User: The target is a lipoprotein with this sequence: MKTWLTLPLLVLLLAGCAGKTAYRDSCAAELDAAWKEQSLAEAEGFAGTVSYSKAMALLTGAKTQQQFEAFRGCTQKAQKARFYLRESRAGR
The starting design is a 92-residue minibinder: GIVELARAIARLPIELIVEELERRRPTDPRELQRIFTTAITTAAYTAQIAVLLAGGDDGDDGDDADDEAERVAIEMAVEAPSRVQEVIRRLQ

The two are predicted to dock like this:
Amino acid sequence: MKTWLTLPLLVLLLAGCAGKTAYRDSCAAELDAAWKEQSLAEAEGFAGTVSYSKAMALLTGAKTQQQFEAFRGCTQKAQKARFYLRESRAGR
Amino acid sequence: GIVELARAIARLPIELIVEELERRRPTDPRELQRIFTTAITTAAYTAQIAVLLAGGDDGDDGDDADDEAERVAIEMAVEAPSRVQEVIRRLQ
Repeated sequence: MKTWLTLPLLVLLLAGCAGKTAYRDSCAAELDAAWKEQSLAEAEGFAGTVSYSKAMALLTGAKTQQQFEAFRGCTQKAQKARFYLRESRAGR
Repeated sequence: GIVELARAIARLPIELIVEELERRRPTDPRELQRIFTTAITTAAYTAQIAVLLAGGDDGDDGDDADDEAERVAIEMAVEAPSRVQEVIRRLQ
């Protein structure tokens, strides 16, 4: 009886580990979009703005998190970076 | 504190970048923009790593340490490259 309860709990723990990798594709997609937007901001001459500097710090952190398989954090930082890149390109 | 250590470490590569700029005196605007972006990312990466290393292994998932590392990295991405930006302005 008690050994049957440990088996469902083990399955749930494994499902939890799989959930940590659920953001792998979103991390890659957000980073790809952010780097393209960074290239546009740099080409347009916005590289010196405060928003551009914040975006680059967030992209650096997101890439580091991707390498450590912290994909949820990577996705969130990449999304923040895209916001600041849009601000930079808008002259804000 | 951790922030003071991160700031000190982030300045070391900035000083090397400034020295190389003063020696080479590049005038290509695209090269200067890439060097400025590099100074930002180097300062942000260095600060982030310094905060994470100083935090040690506390067995937590690292959300609090990651938030502090992000905050310090953004701060240094805005502040530490100012010397590089000043040199670039003189070369243009």
Where do they meet?

Reply: The binder's second and third helices lie against a mostly helical surface. The second covers the target's Ala47, Gly48, Tyr52, Ser53, Met56, Ala57 and Thr60, with Glu42 as a polar partner. The third meets the target's Ser53, Lys54 and Leu58 and a polar patch of Gln65, Lys77 and Lys80. The structures and the changes in binding are all predictions, not measurements.

User: What does A44V/V78S do?

Reply: The modelled interaction gets weaker. In helix 2, Ala44 rests on the target's Ala57, a contact valine loses, while position 78 in helix 3 only grazes the target either way. The binder shifts, gaining some contacts but losing Thr37's hydrogen bonds to the target's Glu42 and Tyr52. Valine may be too bulky, though neither substitution is isolated. The start remains the working design, which each mutant is built on and compared with until one improves on it.

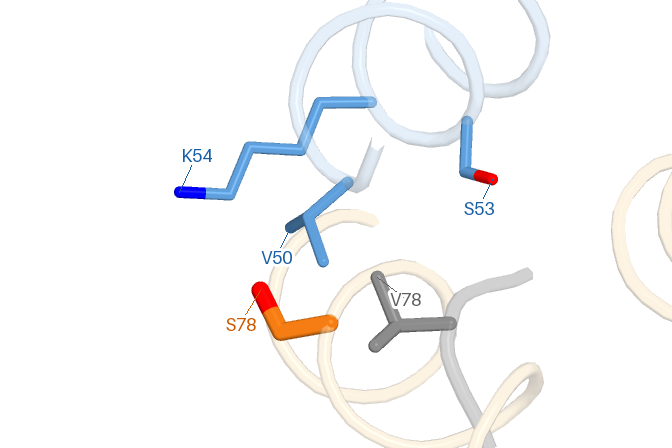
V78S is shown with the old side chain gray, the new one orange, and the target's Val50, Ser53 and Lys54 blue. In every panel, a dashed line is a polar contact in that particular model; the discussion ignores those that don't recur across predictions.

User: What about T37K?

Reply: This weakens the predicted interaction. Lysine forms a salt bridge with the target's Glu42, but threonine's hydrogen bonds to Glu42 and Tyr52 go, as does the binder's Thr41 contact with target Met56. The charge pair apparently cannot replace a short, well-placed hydroxyl.

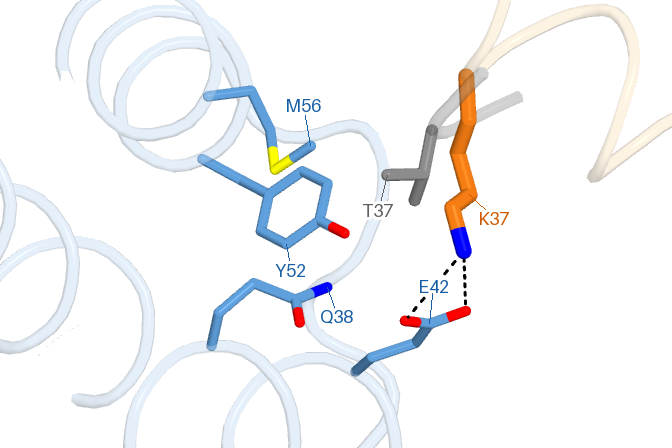
T37K appears with the target's Gln38, Glu42, Tyr52 and Met56.

User: And E19D, in helix 1?

Reply: The modelled interaction is about the same. Neither acidic side chain has a lasting contact with the target, and Glu19 stays.

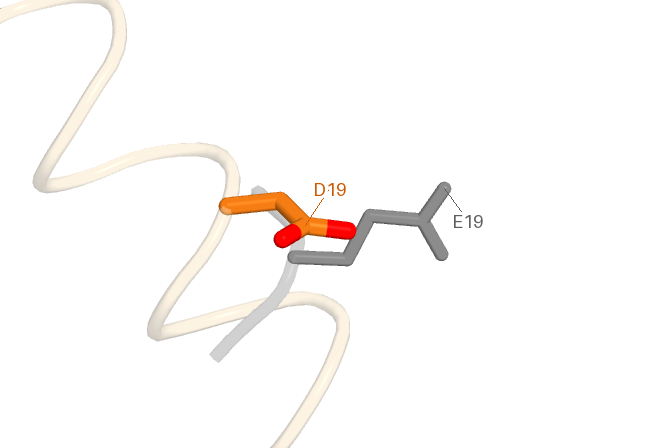
E19D is shown with no target residue near enough to draw.

User: How does T41A/Y45T fare?

Reply: The computed interaction gets weaker. In helix 2, Thr41 lies against the target's Met56 and Tyr45 against its Thr60, and the smaller replacements hardly reach them. Lost packing is the likely cost, but it cannot be divided between the substitutions.

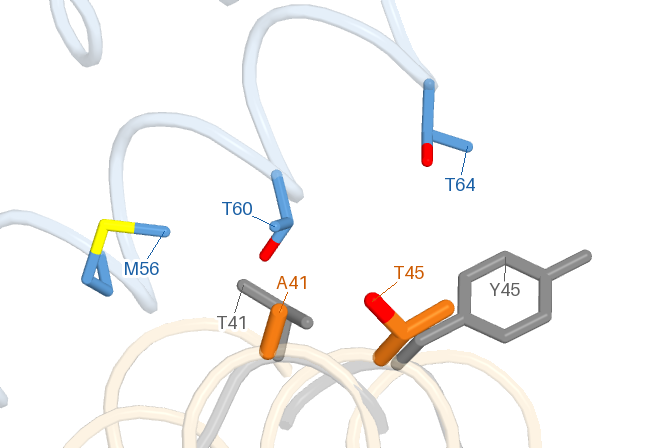
T41A/Y45T is drawn with the target's Met56, Thr60 and Thr64.

User: What happens with I40Y?

Reply: The modelled interaction becomes far weaker. Ile40, in helix 2, nestles among the target's Tyr52, Ser53 and Met56, whereas the mutant cannot be placed reliably on the target. An aromatic ring probably overfills that space.

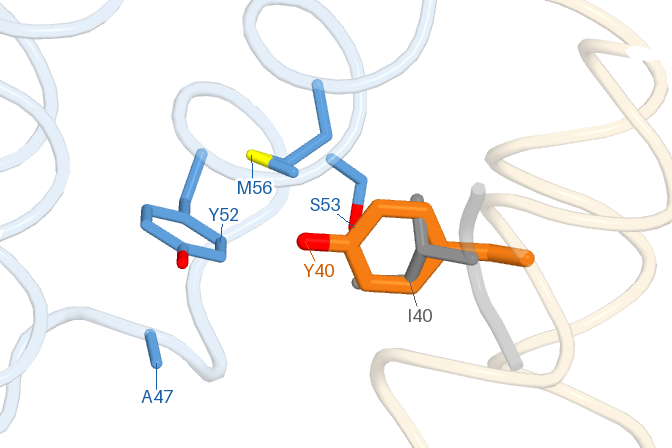
I40Y appears with the target's Ala47, Tyr52, Ser53 and Met56.

User: And I9R?

Reply: The predicted interaction gets stronger, and this mutant becomes the working design. Neither isoleucine nor arginine at this helix 1 position keeps in touch with the target, so the contacts do not explain the gain.

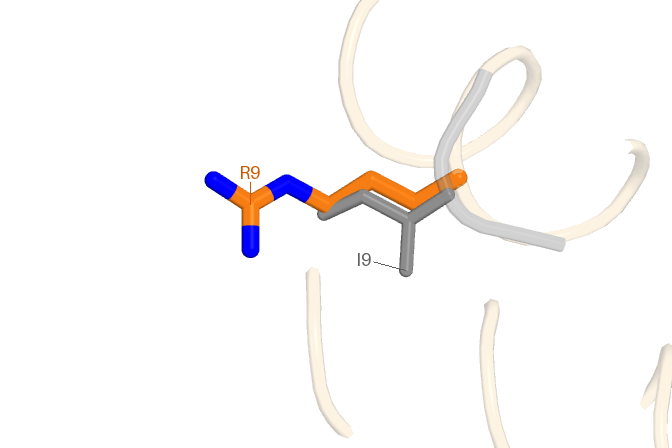
I9R is shown with no target residue within drawing range.

User: What does A77I do?

Reply: It makes the modelled interaction far weaker. Ala77, in helix 3, lightly brushes the target's Ser53 and Ala57, and with isoleucine no dependable bound arrangement emerges. The helices may pass too closely here to admit a branched side chain.

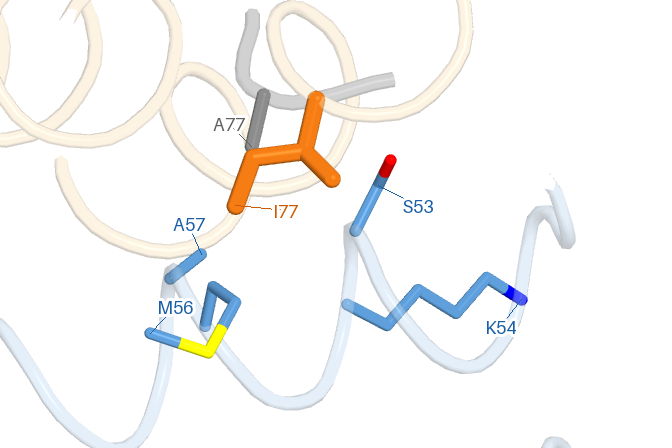
A77I is laid onto the earlier design's pose, beside the target's Ser53, Lys54, Met56 and Ala57.

User: What about Q48Y/V78I?

Reply: The computed interaction strengthens, and both substitutions join the working design. In helix 2, Gln48 only skims the surface, whereas tyrosine settles on the target's Gly61 and Thr64. Glycine has no side chain, which plausibly leaves room for a flat ring. Ile78 keeps valine's contact with the target's Val50 and also reaches its Lys54. Nearby, the binder's Ile74 now meets target Ala57, and Ala77 closes onto target Ser53 with a backbone hydrogen bond. Either substitution, or both, could supply the gain.

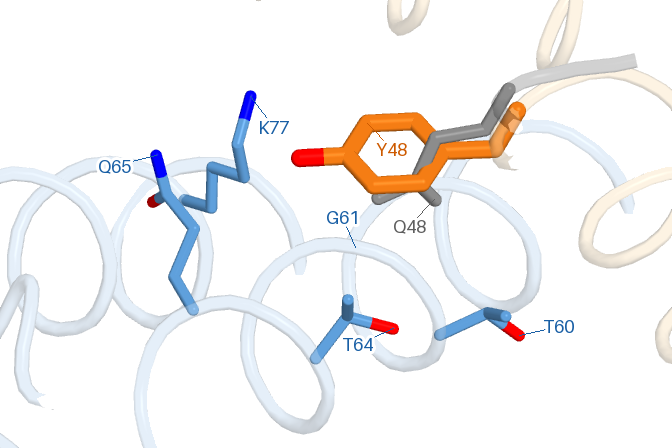
Q48Y is drawn with the target's Thr60, Gly61, Thr64, Gln65 and Lys77.

User: And T41Q?

Reply: Little changes in the predicted interaction. Glutamine leans on the target's Met56 as threonine does, suggesting some freedom in side-chain length. Thr41 stays.

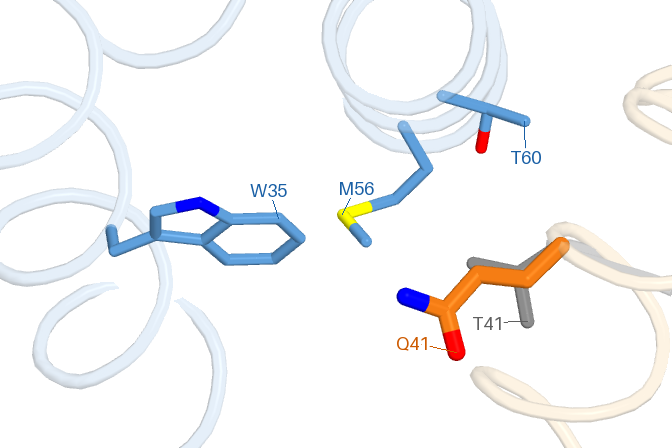
T41Q appears with the target's Trp35, Met56 and Thr60.

User: How does Q85T fare?

Reply: The modelled interaction holds roughly level. Gln85, in helix 3, has a glancing contact with the target's Thr49 that threonine lacks, and it seems to matter little. The substitution is not kept.

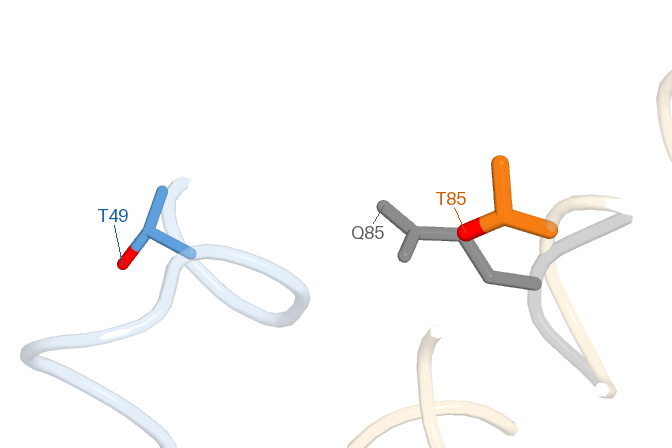
Q85T is shown with the target's Thr49.

User: What about R34K?

Reply: The computed interaction is essentially unchanged. Both positive side chains only just reach from helix 2 to the target's Glu42, without a steady salt bridge. Arg34 remains.

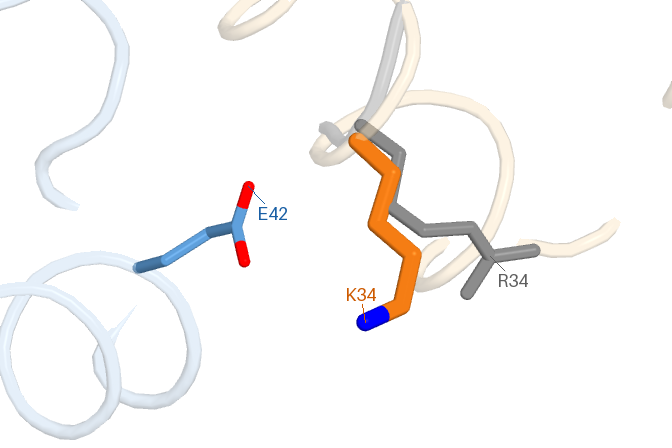
R34K is drawn with the target's Glu42.

User: What happens with T41H/L52Y?

Reply: The modelled interaction gets much weaker. Histidine keeps threonine's contact with the target's Met56. Further along helix 2, Leu52 grazes the target's Phe68, while its tyrosine replacement presses on both Phe68 and Thr64. The binder's Thr37 gains packing against target Glu42 but loses its hydrogen bond to the target's Tyr52, and Ile74 leaves target Leu58. The added bulk may disturb the fit elsewhere, though neither substitution can be singled out.

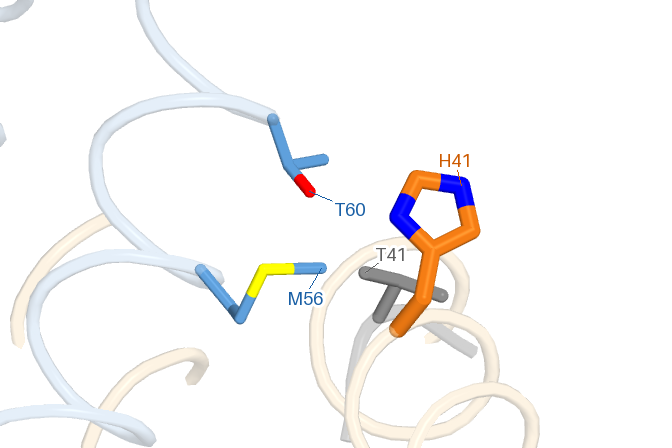
T41H appears with the target's Met56 and Thr60.

User: And Y48E?

Reply: A weaker interaction is predicted. Glutamate makes only faint contact where Tyr48 covers the target's Gly61 and Thr64. This isolates position 48 and suggests that a broad ring suits that uncharged patch better than a carboxylate, which is costly to take out of water.

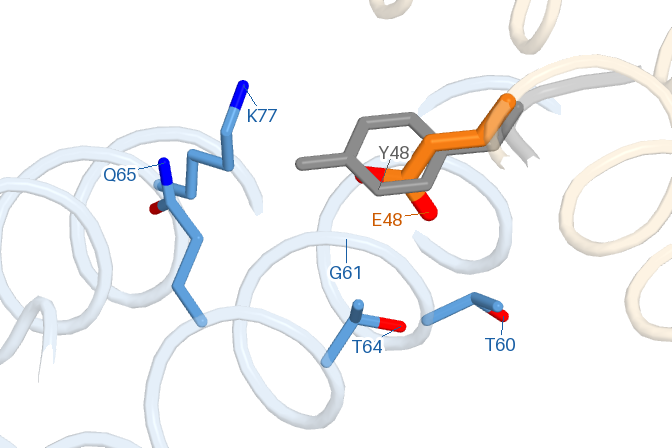
Y48E is shown with the target's Thr60, Gly61, Thr64, Gln65 and Lys77.

User: What does I74F do?

Reply: It weakens the modelled interaction. Ile74, in helix 3, sits against the target's Ala57 and Leu58, and phenylalanine keeps both while adding Lys54. The contacts do not account for the decline, although the rigid ring may fit less comfortably.

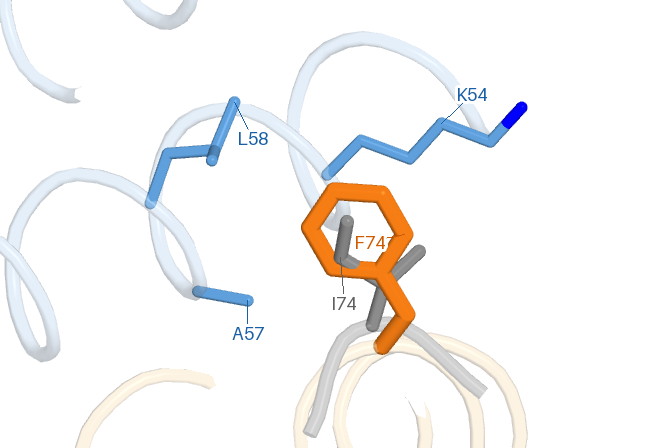
I74F is drawn with the target's Lys54, Ala57 and Leu58.

User: How about D66T?

Reply: The predicted interaction is far weaker. Asp66, in helix 3, hydrogen-bonds to the target's Gln65 and forms a salt bridge with its Lys77. Neutral threonine scarcely reaches either, and new packing between the binder's Glu70 and that lysine apparently does not make up for the missing carboxylate.

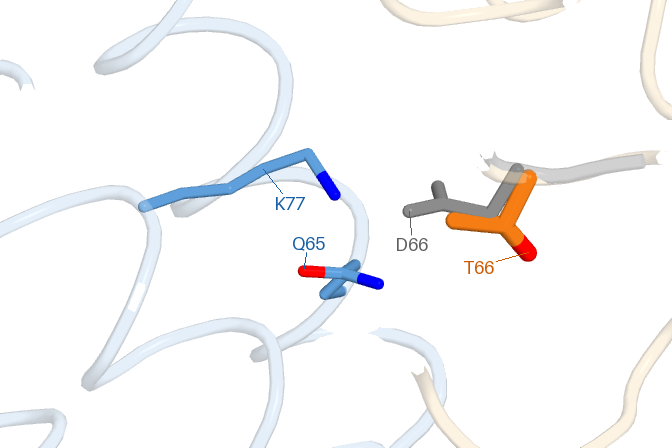
D66T appears with the target's Gln65 and Lys77.

User: And A77G?

Reply: The modelled interaction stays about where it is. Glycine gives up alanine's packing and backbone hydrogen bond with the target's Ser53. The binder's Ile74 also loses target Ala57, while Thr37 gains target Met56. Set beside A77I, this suggests that being small matters more here than any particular contact. Ala77 stays.

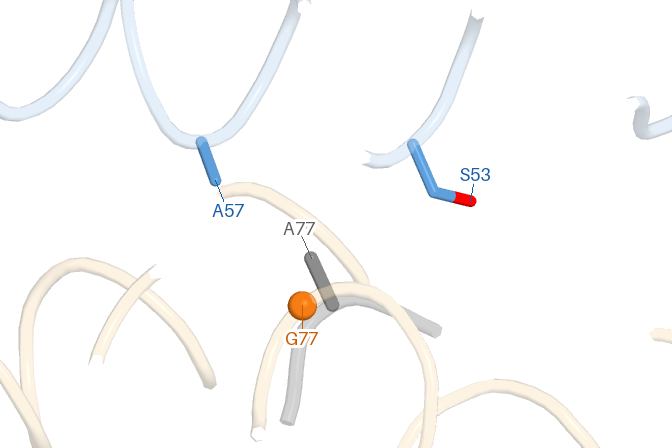
A77G is shown with the target's Ser53 and Ala57.

User: What happens with D66Q/A77Q?

Reply: The computed interaction weakens greatly. The mutant has no trustworthy placement, so its contacts are unknown. It removes the charge that pairs with the target's Lys77 and puts a long side chain where alanine meets the target's Ser53. Given the earlier single substitutions, either could be responsible.

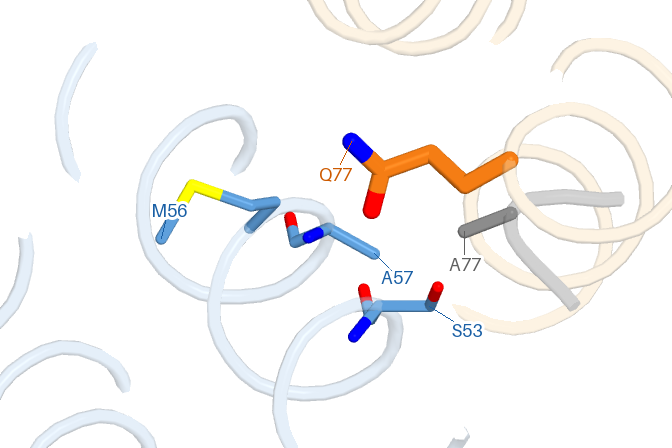
A77Q is drawn with the target's Ser53, Met56 and Ala57.

User: What about F36L?

Reply: The modelled interaction gets stronger, and Leu36 enters the working design. From helix 2, Phe36 touches Phe46 in a target loop, whereas leucine rests on the neighbouring Ala47. The binder's Gln33 now meets target Gly45 and hydrogen-bonds to the backbone of Phe46 and Ala47. The smaller side chain may let the loop come closer. That seems to outweigh the contacts lost by the binder's Ile40, Ile74 and Ile78 with the target's Ser53, Leu58 and Lys54, respectively.

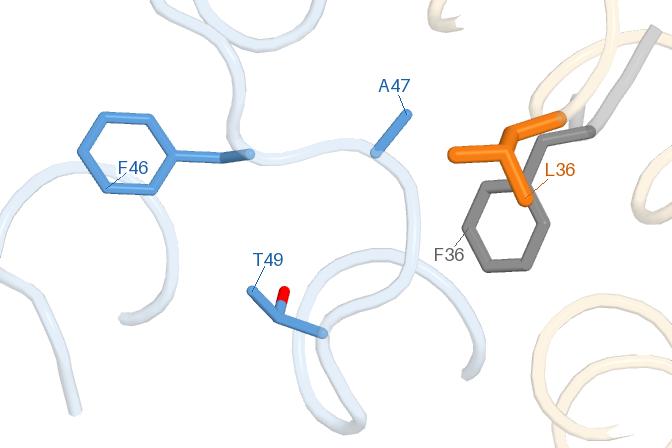
F36L appears with the target's Phe46, Ala47 and Thr49.

User: Which design is best overall?

Reply: The one carrying I9R/F36L/Q48Y/V78I, whose modelled interaction is far stronger than the starting design's and whose interface is predicted with confidence.
Its sequence is: GIVELARARARLPIELIVEELERRRPTDPRELQRILTTAITTAAYTAYIAVLLAGGDDGDDGDDADDEAERVAIEMAIEAPSRVQEVIRRLQ

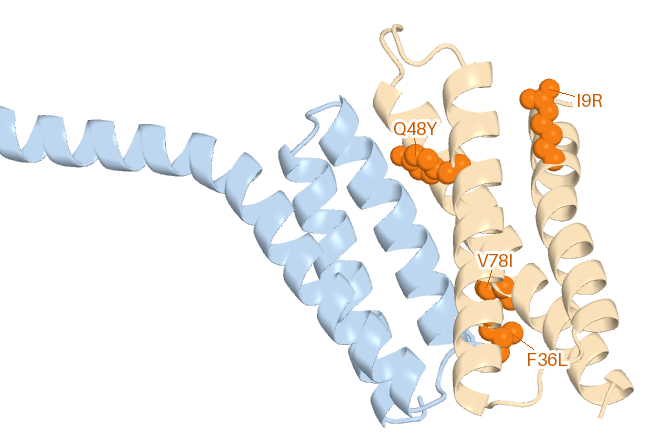
The whole final complex is shown with the target pale blue, the binder pale orange, and the side chains that differ from the start as orange spheres.

User: What does this target want from a binder?

Reply: The predictions favor closely fitted nonpolar side chains flanked by polar anchors. In the middle, they favor the binder's Ile40 against target Tyr52 and Met56, Ile74 against target Ala57, and a very small residue at 77, facing target Ser53. Ala44 on target Ala57 and Ile78 on target Val50 also appear suitable, though the evidence comes only from paired substitutions.

At one end, the predictions favor Thr37's hydroxyl for the target's Glu42 and Tyr52, and leucine at 36, with Gln33 bonding to the target's loop backbone. At the other, they favor a tyrosine ring at 48 over target Gly61 and Thr64, and acidic Asp66 for target Gln65 and Lys77. The binder's Glu70 also pairs with target Lys77 and Lys80, though no mutant tests it.

They disfavor aromatic rings at 40 and 74, bulk at 77, lysine at 37, glutamate at 48 and loss of the charge at 66, as well as the pairs A44V/V78S, T41A/Y45T and T41H/L52Y. On this surface, a larger side chain can touch more of the target and still leave the predicted interaction weaker.